Biochemist: Which surface does this nanobody cover on its target, a ribbon-helix-helix domain-containing protein from Pseudomonadota?

The target sequence is: MCYVFAGQSPESYDFISRSVRLGGHSTSVRLEAKFWTIIDDIAEKQHMTTGQFLSLLYDEATELHGEVSNFASLLRCSCVMYLSQPADVINTAKHQLRVQAH

The starting nanobody is: EVQLVESGGGLVQPGGSLRLSCAASGFAIRLATMAWYRQAPGKGRELVAGIFLSGSTEYADSVKGRFTISRDNAKNTLYLQMNSLRPEDTAVYYCAAQFLRGDLPEDRFPYWGQGTLVTVSS

Structural biologist: It covers a largely helical face. The binder's CDR1 meets target Leu56, Glu60 and Glu63, CDR2 lies over Gln46, His47, Met48 and Phe53, and CDR3 reaches Tyr82 and Gln85. Numbering is sequential along each chain, with no antibody scheme. All structures and effects here come from predicting complexes and comparing their interfaces, not from measurement.

Biochemist: What does R101E do in CDR3?

Structural biologist: Binder Arg101 rests against target Tyr82 and Gln85 and hydrogen-bonds to the Tyr82 backbone. With glutamate, computed binding goes down, so the starting design remains our template, the design each variant is built on and compared with. The variant has no reliable placement. A plausible reason is that glutamate cannot donate a hydrogen bond to a backbone carbonyl.

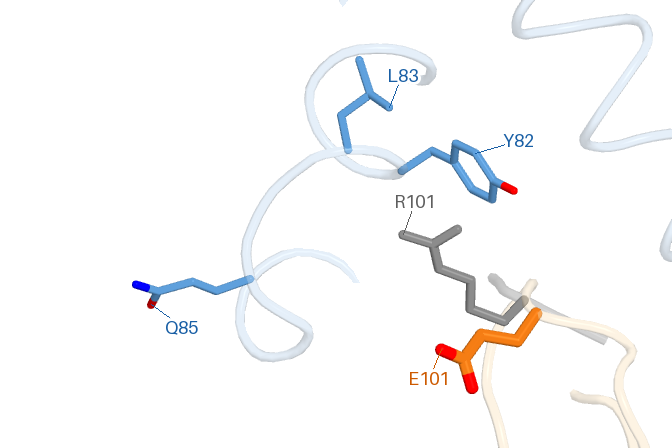
R101E is shown near target Tyr82, Leu83 and Gln85, with the old side chain gray, the new one orange and target residues blue. Dashes in these pictures mark polar contacts in a single prediction; some don't hold up in repeat predictions, and the text doesn't count them.

Biochemist: And L53P, in CDR2?

Structural biologist: Binder Leu53 nestles among target Gln46, Met48, Phe53 and Leu56, and its backbone hydrogen-bonds to Gln46. Predicted binding is greatly reduced, and no convincing complex emerges. Proline has less nonpolar reach, lacks a backbone NH and constrains the loop, any of which could matter here.

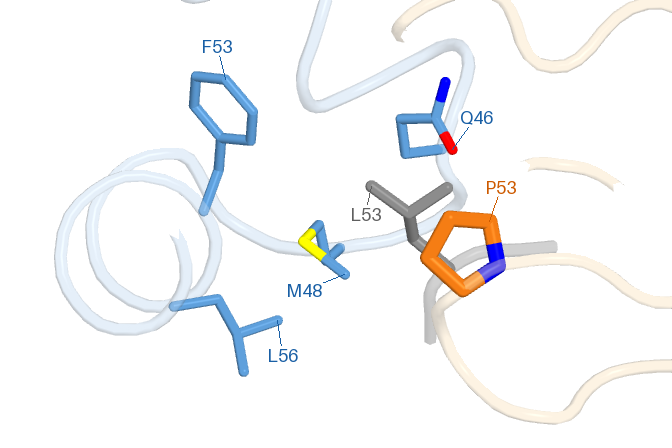
L53P is shown with target Gln46, Met48, Phe53 and Leu56.

Biochemist: What about L53P+R101F?

Structural biologist: This replaces both the leucine in the target's Phe53 patch and the arginine beside its Tyr82. The variant is far inferior by the score, and its position is uncertain. L53P alone already causes a large loss, so we learn little about the phenylalanine.

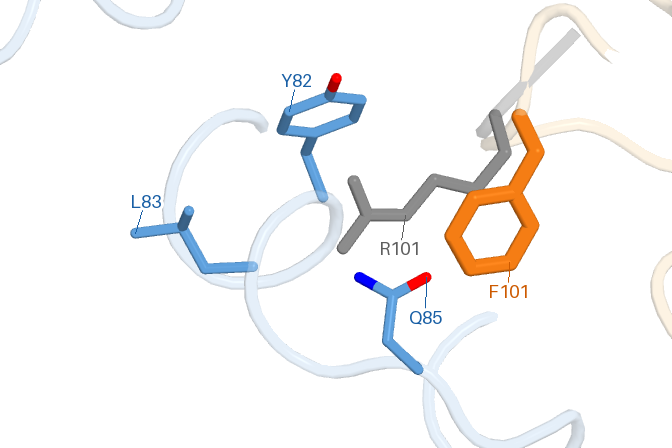
R101F is overlaid on the template's pose beside target Tyr82, Leu83 and Gln85.

Biochemist: How does A28S fare in CDR1?

Structural biologist: Binder Ala28 only grazes target Glu60. With serine, predicted binding is improved, and this variant becomes the template. Ser28 hydrogen-bonds to Glu60, so the gain probably comes from offering the carboxylate a hydroxyl. The binder also shifts, and its Arg101 now bonds to the backbone of target Gln85.

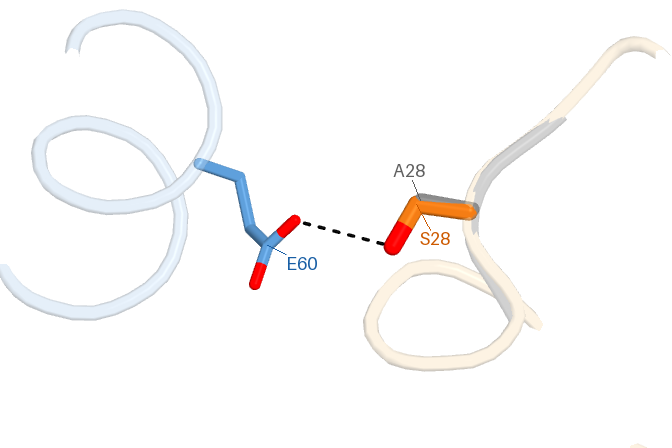
A28S is shown by target Glu60, with the earlier binder overlaid on the new pose.

Biochemist: What happens with L53I+R101S?

Structural biologist: Binder Leu53 still sits against target Gln46, Met48, Phe53 and Leu56, while Arg101 engages target Tyr82 and Gln85. Computed binding goes down sharply, leaving no dependable pose. Isoleucine branches closer to the backbone and may fit differently, and serine lacks arginine's reach, but their effects cannot be separated.

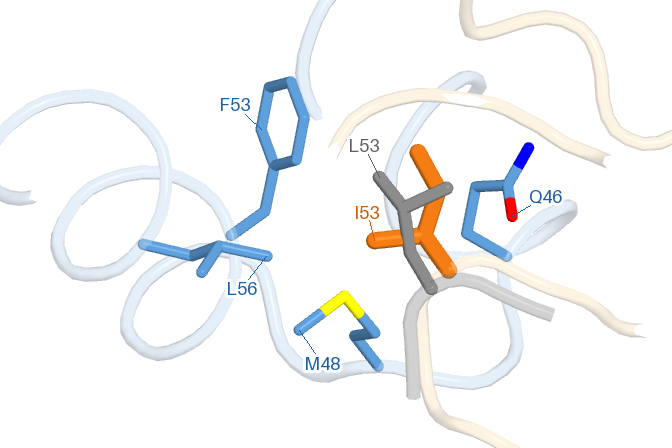
L53I is shown among target Gln46, Met48, Phe53 and Leu56.

Biochemist: And D107G, further along CDR3?

Structural biologist: Binder Asp107 just brushes target Ile90. Predicted binding is essentially unchanged, and the template keeps aspartate. The pose moves and Gly107 makes no lasting contact, which suggests that this side chain contributes little.

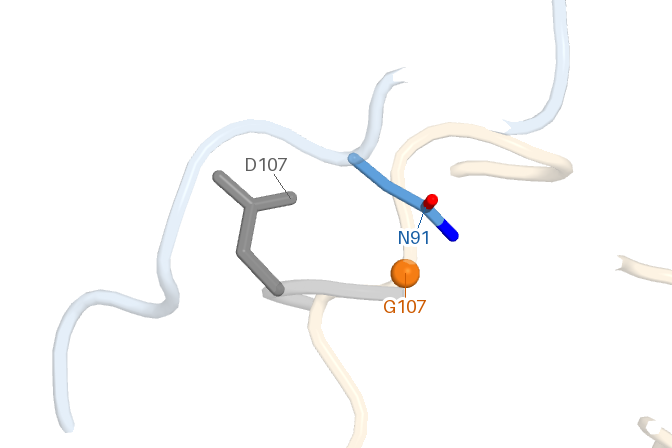
D107G is shown near target Asn91, with the earlier binder overlaid on the new pose.

Biochemist: What does Y111V do?

Structural biologist: Binder Tyr111, also in CDR3, has no consistent partner on the target. The variant is about level by the score and is not carried forward. Valine finds no partner either, as expected for a position outside the interface.

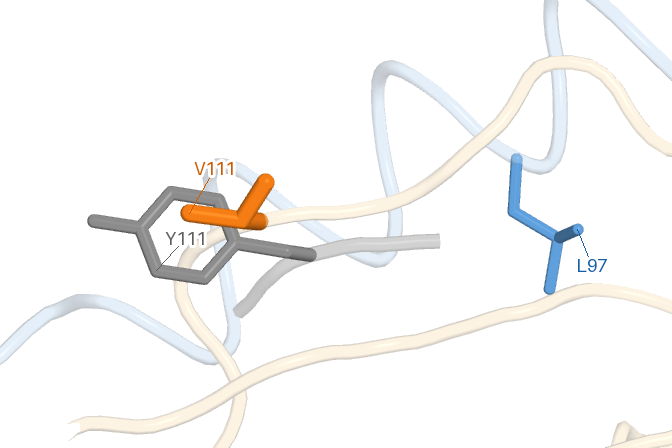
Y111V is shown with target Leu97.

Biochemist: How about G102E+P110I?

Structural biologist: Both CDR3 residues make only glancing contacts, Gly102 with target Lys45 and Gln46, and Pro110 with target Ile90 and Lys94. The pair is predicted to impair binding severely, and the binder cannot be placed reliably. Such faint contacts don't explain the loss. Glycine permits unusual turns and proline restricts the backbone, so either replacement might distort the loop.

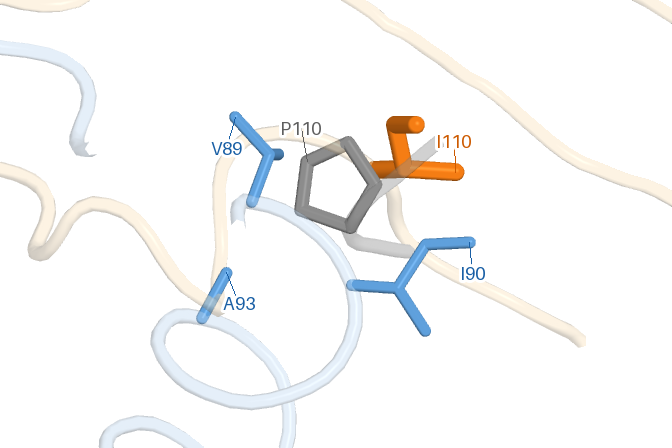
P110I is overlaid on the template's pose near target Val89, Ile90 and Ala93.

Biochemist: Back in CDR1, what comes of R30N+L31D?

Structural biologist: Binder Arg30 forms a salt bridge with target Glu60 and leans on Leu56, while binder Leu31 lies against Leu56, Leu57 and Glu60. Computed binding goes far down, with no trustworthy arrangement of the chains. Together the mutations remove a positive charge and put a negative one beside a glutamate and two leucines, probably a poor match for both.

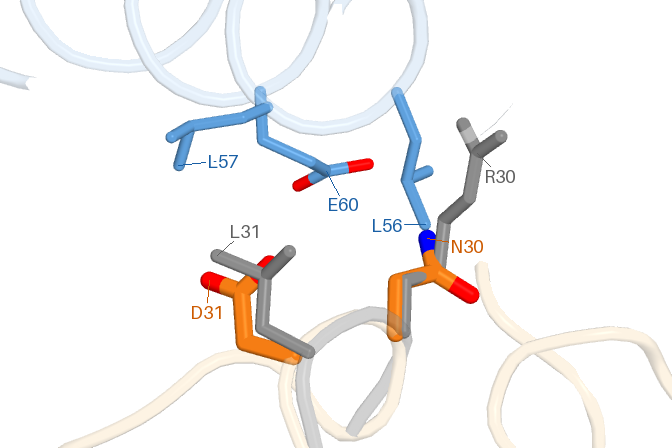
R30N+L31D is overlaid on the template's pose with target Leu56, Leu57 and Glu60.

Biochemist: What does R101F do by itself?

Structural biologist: Binder Arg101 lies along target Tyr82 and bonds to the Gln85 backbone. Predicted binding is strongly reduced, and the pose becomes uncertain. Phenylalanine could in principle pack against tyrosine, but like glutamate it has no side-chain donor, so arginine's hydrogen bonding seems important.

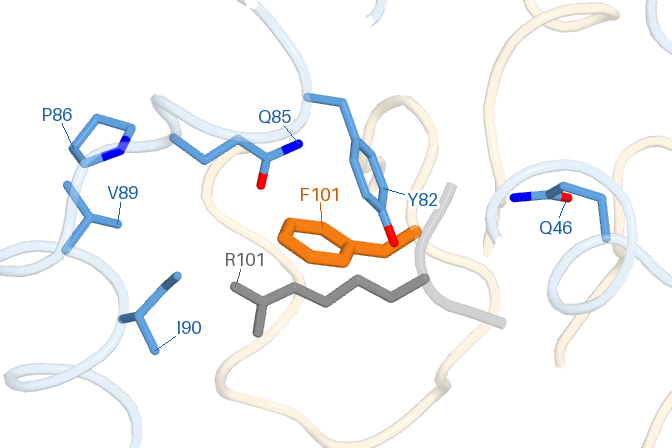
R101F is shown with target Gln46, Tyr82, Gln85, Pro86, Val89 and Ile90.

Biochemist: And A32Y+D107G?

Structural biologist: Binder Ala32, in CDR1, has no stable contact, and Asp107 skims target Ile90. This variant is superior by the score, so both mutations enter the template. Tyr32 lightly touches target Met81, and Gly107 does the same with Asp88. The binder also repositions, bringing its Phe99 onto target Met81 and Tyr82 and its Arg101 backbone into a hydrogen bond with Gln46. Since D107G alone is neutral, the tyrosine may help seat CDR3, although it could need the glycine to do so.

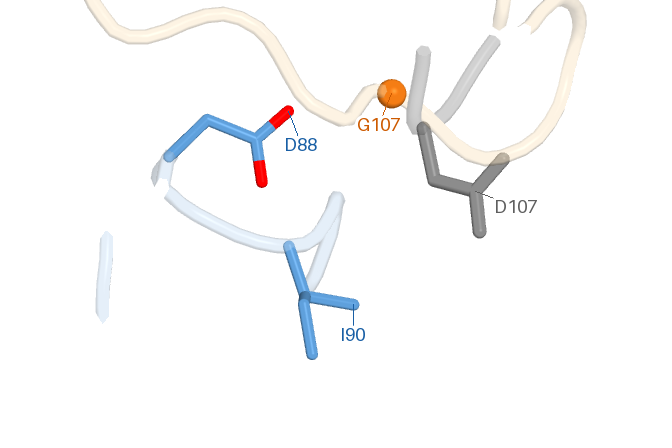
D107G is shown with target Asp88 and Ile90.

Biochemist: What is the effect of L31V?

Structural biologist: Binder Leu31 contacts target Leu56, Leu57 and Glu60. Computed binding goes up, and Val31 joins the template. Valine keeps Leu57 and Glu60, but neither it nor binder Arg30 now rests on Leu56. The contacts alone don't account for the gain; perhaps a compact nonpolar side chain fits more easily against this helix.

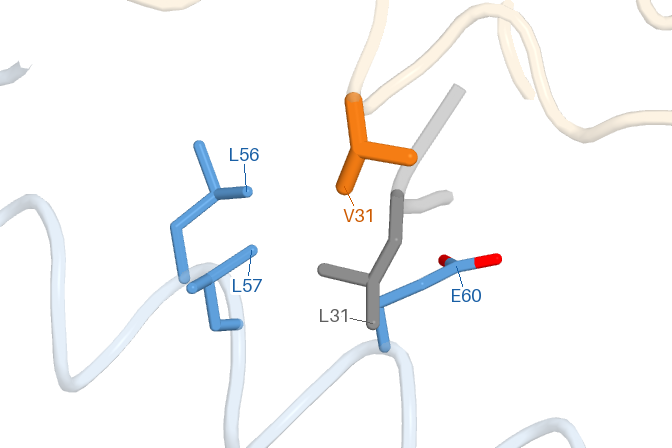
L31V is shown against target Leu56, Leu57 and Glu60.

Biochemist: How does S56I+T57P compare?

Structural biologist: In the binder's CDR2, Ser56 touches target His47, while Thr57 has no regular contact. Predicted binding is about the same, so the template stands. Despite a shift in pose, Ile56 still meets His47 and Pro57 stays unengaged, suggesting a tolerant edge of the interface.

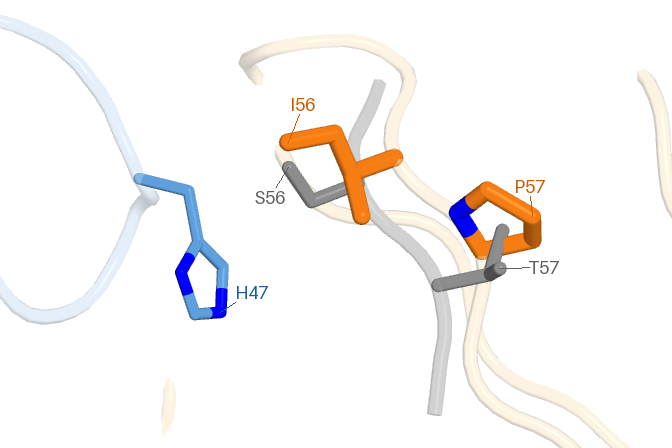
S56I+T57P is shown beside target His47.

Biochemist: What about F52Y+R101L?

Structural biologist: Binder Phe52 covers target Gln46 and His47. Arg101 contacts target Tyr82 and Gln85, bonding through its own backbone to Gln46 and through its side chain to the Gln85 backbone. The variant is predicted to impair binding greatly. Both new residues keep their packing partners, but the pose shifts, both hydrogen bonds vanish, and binder Pro110 leaves target Pro86. That fits the other Arg101 replacements, though Tyr52 may share the blame.

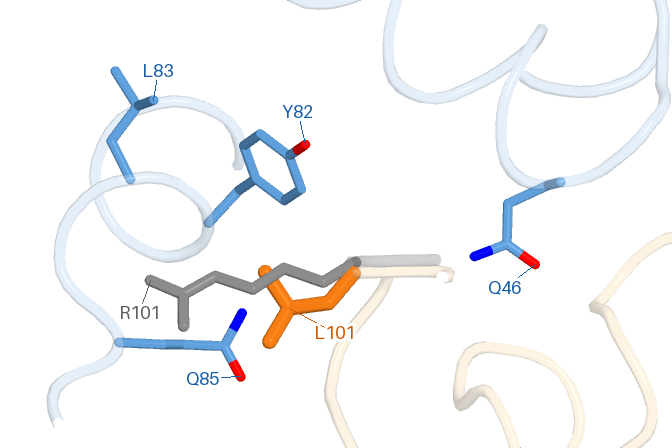
R101L is shown with target Gln46, Tyr82, Leu83 and Gln85.

Biochemist: And S54N+F99K?

Structural biologist: Binder Ser54 hydrogen-bonds to the backbone of target Gln46 and sits against His47 and Met48. Binder Phe99 spans target Ser78, Met81, Tyr82 and Gln85, its backbone bonding to Gln85. Predicted binding is much reduced, and no credible pose remains. Lysine would bring a charge into a largely nonpolar site, and asparagine may be too large for serine's place. Either could be responsible.

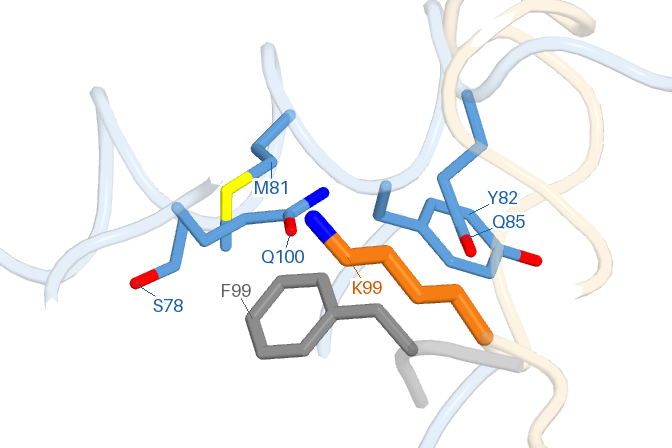
F99K is overlaid on the template's pose with target Ser78, Met81, Tyr82 and Gln85.

Biochemist: What happens with L100Y?

Structural biologist: Binder Leu100, in CDR3, tucks between target Ile42, Phe53 and Tyr82, with its backbone bonded to Gln46. Computed binding goes down steeply. Tyr100 retains only Tyr82, while binder Val31 loses target Leu57 and the Arg101 backbone loses its bond to Gln46. The larger, hydroxyl-tipped ring probably cannot fit the hydrophobic recess and unsettles other contacts.

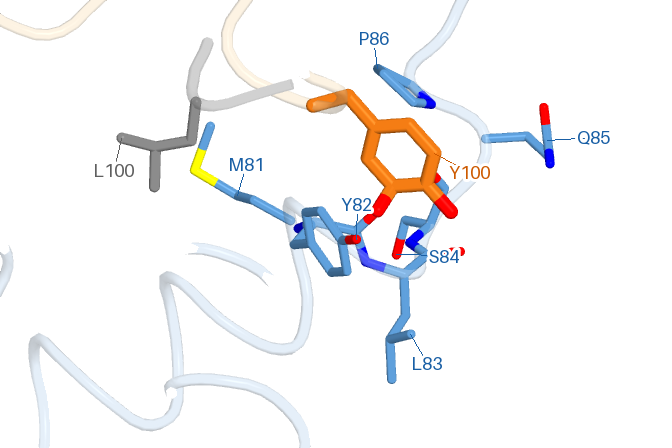
L100Y is shown with target Met81 through Pro86, with the earlier binder overlaid on the new pose.

Biochemist: What does S56I do alone?

Structural biologist: Binder Ser56 lies against target His47. Predicted binding is effectively unchanged, and serine stays. Isoleucine meets the same histidine, so extra nonpolar bulk apparently adds little here.

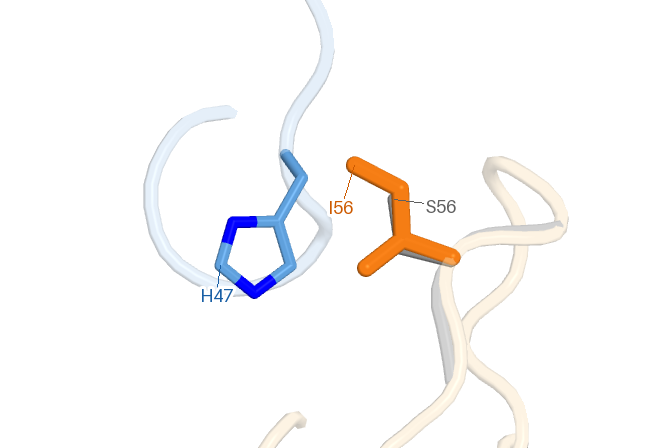
S56I is shown by target His47, with the earlier binder overlaid on the new pose.

Biochemist: Which design ranks highest overall?

Structural biologist: The template carrying A28S+L31V+A32Y+D107G. It is far superior to the start by the score, and its interface is predicted with confidence.

Its sequence is: EVQLVESGGGLVQPGGSLRLSCAASGFSIRVYTMAWYRQAPGKGRELVAGIFLSGSTEYADSVKGRFTISRDNAKNTLYLQMNSLRPEDTAVYYCAAQFLRGDLPEGRFPYWGQGTLVTVSS

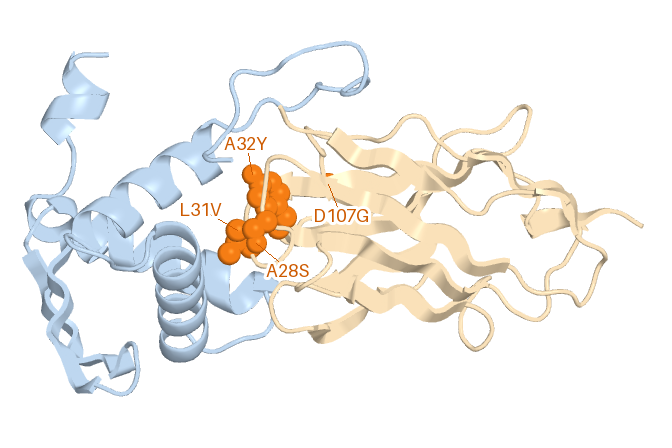
The whole complex shows the target in pale blue and the binder in pale orange, with side chains that differ from the start as orange spheres.

Biochemist: So what does this target want from a binder?

Structural biologist: The predictions favor closely fitted nonpolar side chains around a network of hydrogen bonds. Binder Leu53 and Leu100 share target Phe53, while the ring of binder Phe99 covers target Met81 and Tyr82. Target Gln46 is the polar hub, bonding to binder Thr33 and Ser54 and to the backbones of Leu53, Leu100 and Arg101. At binder position 101, they favor arginine, a long donor that reaches the target backbone.

Near target Glu60 and Glu63, they favor a small hydroxyl at binder position 28, a positive charge at 30 and a compact hydrophobe at 31. Tyr32, paired with Gly107, appears to help indirectly. Binder positions 56, 57 and 111 tolerate the replacements tried without a predicted gain.

They argue against proline at binder position 53, tyrosine at 100, and glutamate or phenylalanine at 101. With less certainty, because the mutations come in pairs, they also discourage making CDR1 more acidic, putting a charge at 99, or replacing binder Gly102 and Pro110.